Designing a minibinder for a RelE/ParE family toxin

How can a small helical protein cover exposed hydrophobic side chains without stranding the charged groups beside them? Burying a greasy surface is favorable, but taking water from a charge is costly unless a partner replaces it. This site poses that problem on a type II toxin-antitoxin system RelE/ParE family toxin from Bacteroidales.

Target sequence: MINIVWTQSALQTLELVYLQTLRYTKNERIAANLHNKLIKEAEILSTFPNAGSILSTSDKVTLCYRALVVDANYKLIYYIDINEDVIIVAIWDVRQNPDKLIKTIE

Starting minibinder, 78 residues: SKLDQMLRIFRLQLKFDHGYSDEEAEEVIAQLLAKGEELIAAAEAAGSMSDKQLIAYVFNSLDSLVDEIVAKRAAANQ

Binder helix 1 lies across the target's hydrophobic I44, F48, A51 and V69 and reaches its charged E41 and K75. Helix 3 also meets F48 and A51. All structures and binding effects here are computed, not measured. Each mutant is made from the running best and compared with it.

Binder F16, in helix 1, rests against target V69, D71 and A72. Does F16G improve affinity?

Result: No, predicted affinity drops sharply, and the mutant cannot be placed reliably on the target. Glycine removes the ring and favors a helix poorly, so both packing and helix stability may suffer.

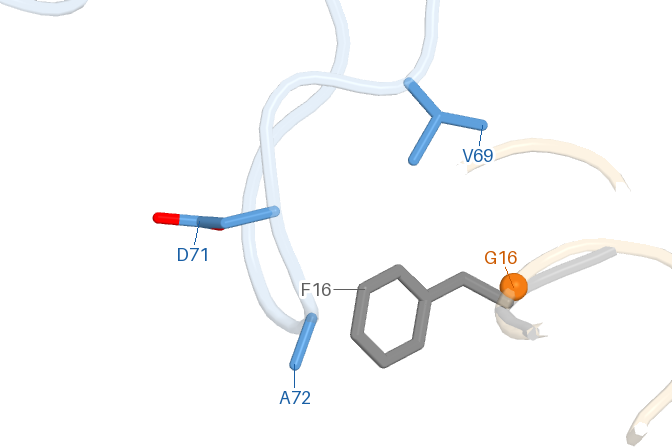
F16G laid onto the earlier design's pose, with the old side chain gray, the new residue orange, and target V69, D71 and A72 blue. These views use one predicted model apiece and draw its polar contacts as dashes; the description keeps to bonds found in a majority of the models.

Binder L33, in helix 2, makes no consistent contact with the target. Could L33A boost binding?

Result: No, predicted binding stays about level, and L33 is retained. Alanine does not engage the target either, and the fold appears to tolerate the smaller side chain.

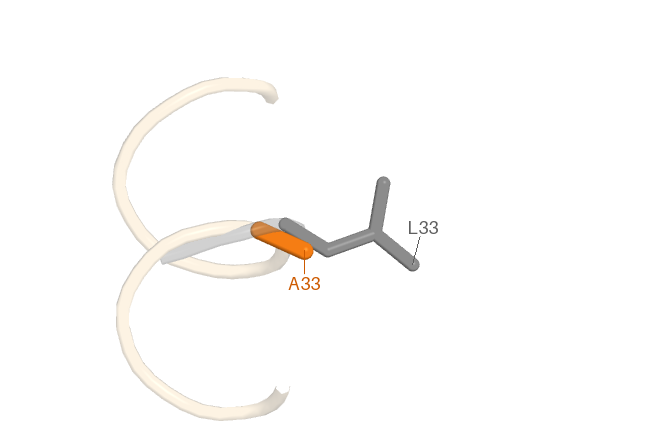
L33A, with no target residue close enough to draw.

Binder L65, in helix 3, also lacks a regular target partner. Does L65K compromise binding relative to the running best?

Result: No, it roughly matches it in the prediction, and L65 stays. The lysine finds no partner on the target, so its charge may simply sit in water.

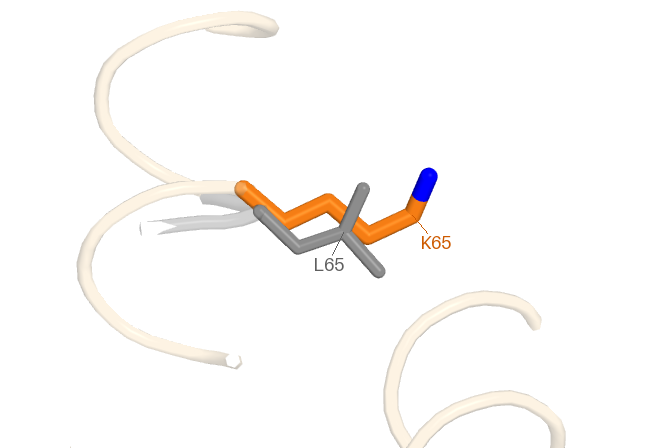
L65K, with no target residue within drawing range.

Binder I9, in helix 1, nestles among target I44, F48 and A51. Is binding diminished in the I9L mutant?

Result: Yes, predicted binding is diminished, and no dependable bound arrangement emerges. Leucine is the same size as isoleucine but branches farther from the backbone, which suggests that this hydrophobic patch is sensitive to shape.

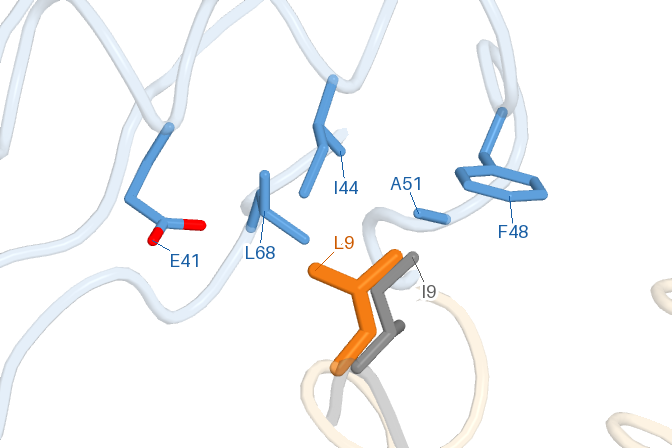
I9L with target E41, I44, F48, A51 and L68.

Binder D17, in helix 1, forms a salt bridge with target K75. Is D17M a stronger binder than the running best, or a weaker one?

Result: A far weaker one, as modelled, with an uncertain position on the target. Methionine is longer and uncharged, so it probably cannot replace a compact carboxylate beside the lysine.

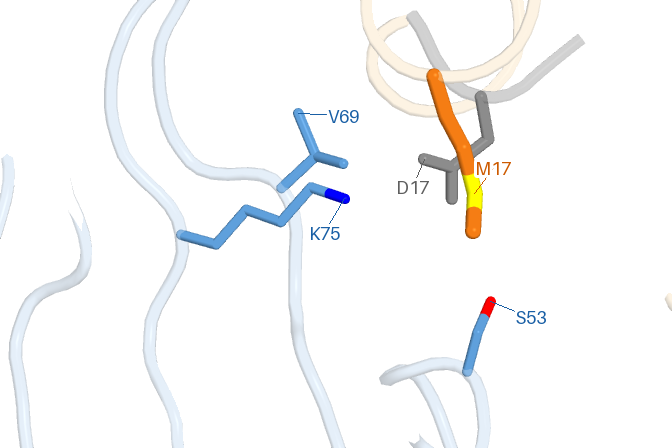
D17M with target S53, V69 and K75.

Binder N60, in helix 3, has no lasting contact with the target. Does N60D improve affinity?

Result: Yes, predicted affinity improves, and N60D joins the running best. Aspartate makes no lasting contact either, so the contacts do not explain the gain. Its added negative charge might act indirectly.

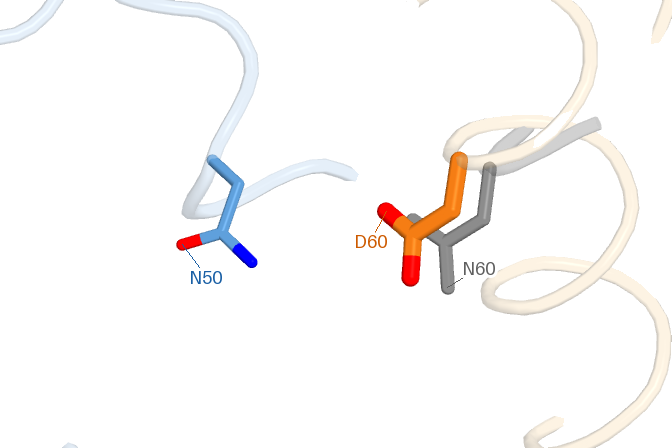
N60D with target N50.

With N60D in place, binder F16 still lies against target V69, D71 and A72. Could F16G boost binding in this background?

Result: No, it is expected to reduce binding greatly, and the mutant has no well-defined placement. The gain from N60D apparently cannot make up for the missing ring.

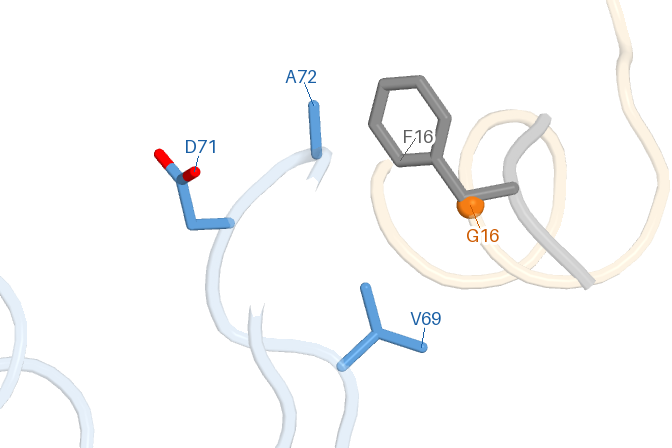
F16G with target V69, D71 and A72.

Binder L54, in helix 3, does not regularly touch the target, although its neighbor I55 meets target F48. Does L54A compromise binding?

Result: Yes, computed binding suffers, and L54 stays. A54 remains off the target, while binder L12 gains a contact with target V70. That does not explain the loss, but leucine may help support the binder's own fold.

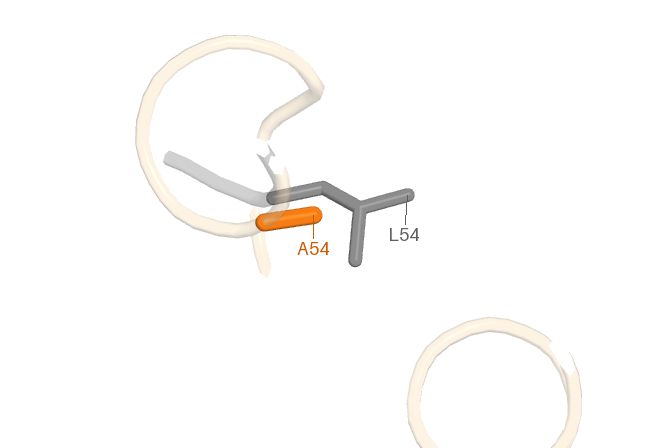
L54A, with no target residue near enough to show.

Binder I29, in helix 2, has no consistent target partner. Is binding diminished in the I29V mutant?

Result: No, predicted binding is enhanced, and I29V is carried forward with N60D. Valine has no target partner either, leaving the gain unexplained by contacts. A slightly smaller side chain might let the helices settle together better.

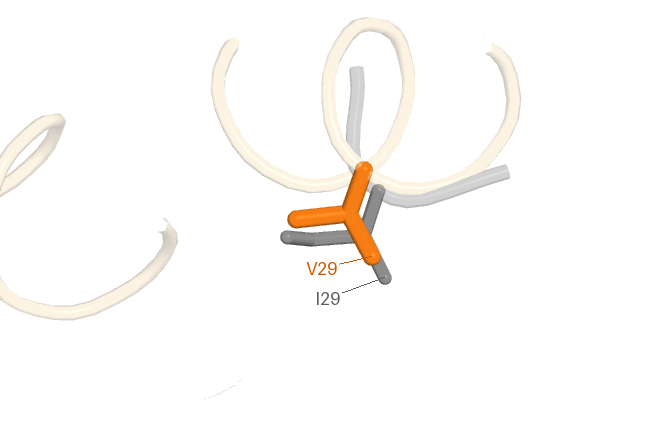
I29V, with no target residue close enough to draw.

In the N60D/I29V background, binder F16 covers target V69, D71 and A72. Which better describes F16G here: stronger than the running best, or weaker?

Result: Much weaker, by prediction, and again without a trustworthy bound structure. The same loss across these backgrounds suggests that the phenylalanine is an anchor.

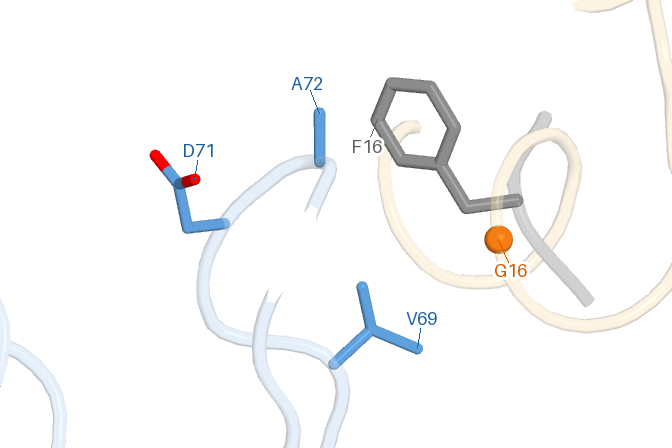
F16G beside target V69, D71 and A72.

Binder D63, in helix 3, makes no persistent contact with the target. Does D63Q improve affinity?

Result: Yes, predicted affinity improves greatly, and D63Q enters the running best. Q63 only grazes target N50, while binder D17 gains a hydrogen bond to target S53. So light a touch seems too little to explain the gain alone. Replacing the charge with a longer, neutral amide may help the whole binder seat better.

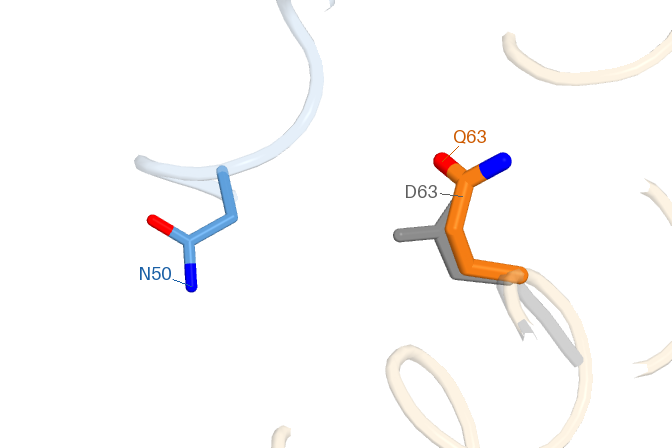
D63Q with target N50.

The running best now carries N60D/I29V/D63Q, with binder F16 still against target V69, D71 and A72. Could F16P boost binding?

Result: No, it is predicted to reduce binding severely, and the mutant's placement is unreliable. Proline lacks both the aromatic ring and the backbone NH used in helical hydrogen bonds, so it probably loses packing and distorts helix 1.

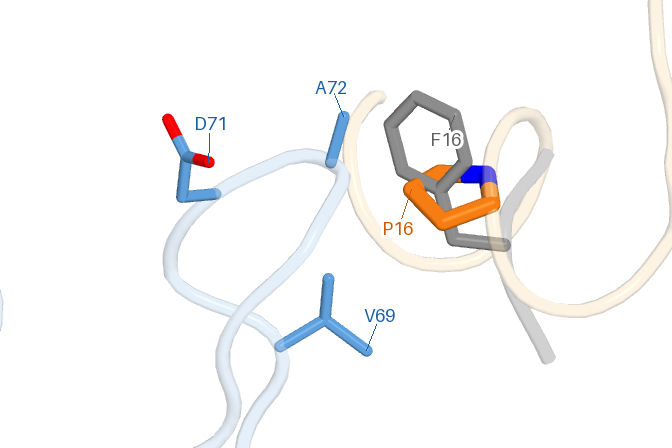
F16P with target V69, D71 and A72.

Binder F59, in helix 3, now presses against target F48, N50 and A51. Does F59W compromise binding relative to the running best?

Result: Yes, modelled binding weakens, and F59 stays. Tryptophan keeps the contacts with F48 and A51 but loses N50. Its larger ring system probably fits this surface less neatly.

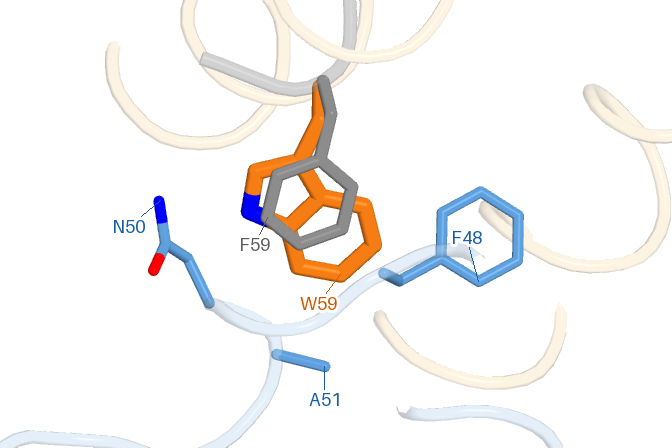
F59W with target F48, N50 and A51.

Binder R8, in helix 1, forms a salt bridge with target E41. Is binding diminished in the R8N mutant?

Result: Yes, predicted binding is greatly diminished. N8 has no regular target contact, and binder D17 loses its hydrogen bond to target S53. Short, neutral asparagine cannot replace the salt bridge, and the distant loss suggests that arginine helps position the whole helix.

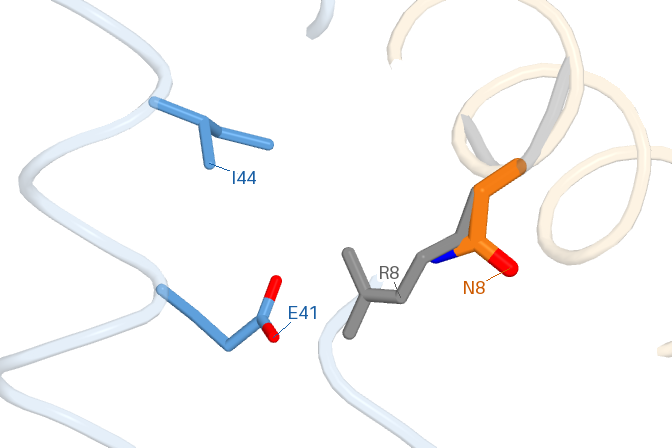
R8N with target E41 and I44.

Binder F16 meets target V69, D71 and A72 where a strand runs into a loop. Is F16W a stronger binder than the running best, or a weaker one?

Result: A far weaker one in the prediction, although tryptophan touches the same residues. The contacts alone do not explain this. Together with the glycine and proline mutants, it suggests a preference for phenylalanine's particular size and shape.

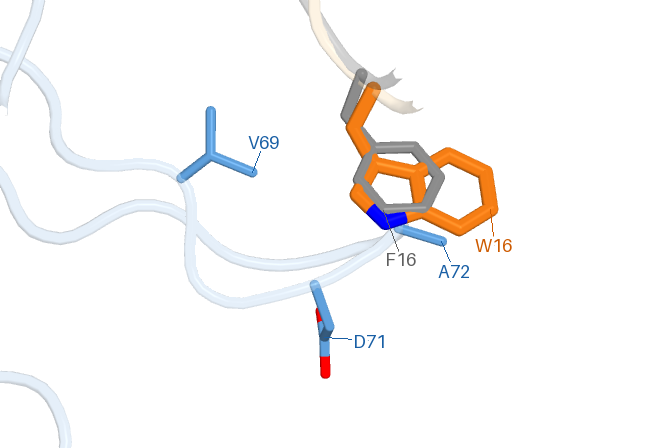
F16W with target V69, D71 and A72.

Binder D17 now hydrogen-bonds to target S53 as well as pairing with target K75. Does D17E improve affinity?

Result: No, predicted affinity drops steeply, and D17 stays. Glutamate keeps both interactions and adds packing against target V69, so lost contacts are not the explanation. Its extra methylene may force an awkward geometry. Methionine is also longer than aspartate, consistent with a preference for a short acid here.

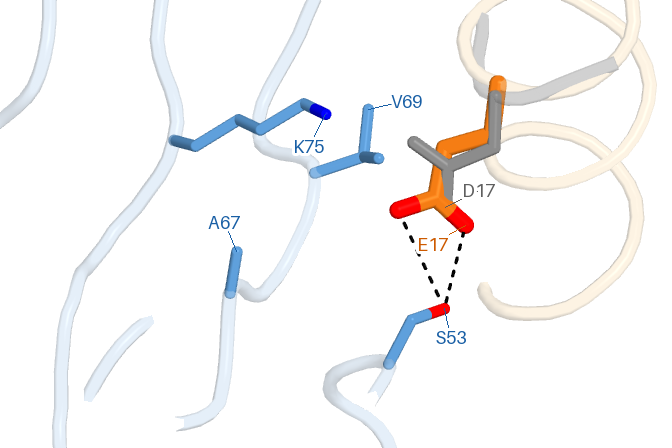
D17E with target S53, A67, V69 and K75.

The best design overall is I29V/N60D/D63Q, predicted to bind far better than the start. Its interface is confidently modelled and includes a hydrogen bond from binder Q13 to the backbone of target A51.

Final sequence: SKLDQMLRIFRLQLKFDHGYSDEEAEEVVAQLLAKGEELIAAAEAAGSMSDKQLIAYVFDSLQSLVDEIVAKRAAANQ

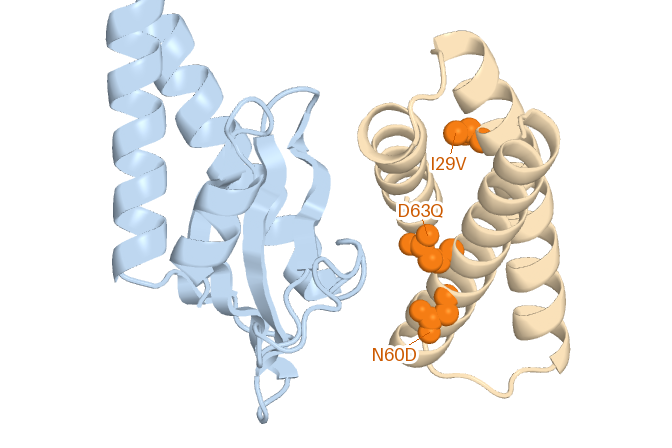
The final complex, with the target pale blue, the binder pale orange, and the side chains from I29V/N60D/D63Q as orange spheres.

For this target, the predictions favor closely fitted hydrophobic side chains flanked by complementary charges. On the binder, that means isoleucine at 9 and phenylalanine at 59 over target F48 and A51, and phenylalanine at 16 against target V69, D71 and A72. It also means a long, positive arginine at 8 for target E41 and a short, negative aspartate at 17 for target K75 and S53. Binder K2, Q5, M6, L12, Q13 and I55 also make contact, but their preferences are untested.

The predicted gains lie outside this core, with valine at 29, aspartate at 60 and neutral glutamine at 63, while positions 33 and 65 tolerate the substitutions tried. The predictions argue against trimming L54, removing the charge at 8 or 17, or placing glycine or proline at 16. They also disfavor the seemingly conservative I9L, F16W, D17E and F59W, which keep a side chain's chemical class but change its shape.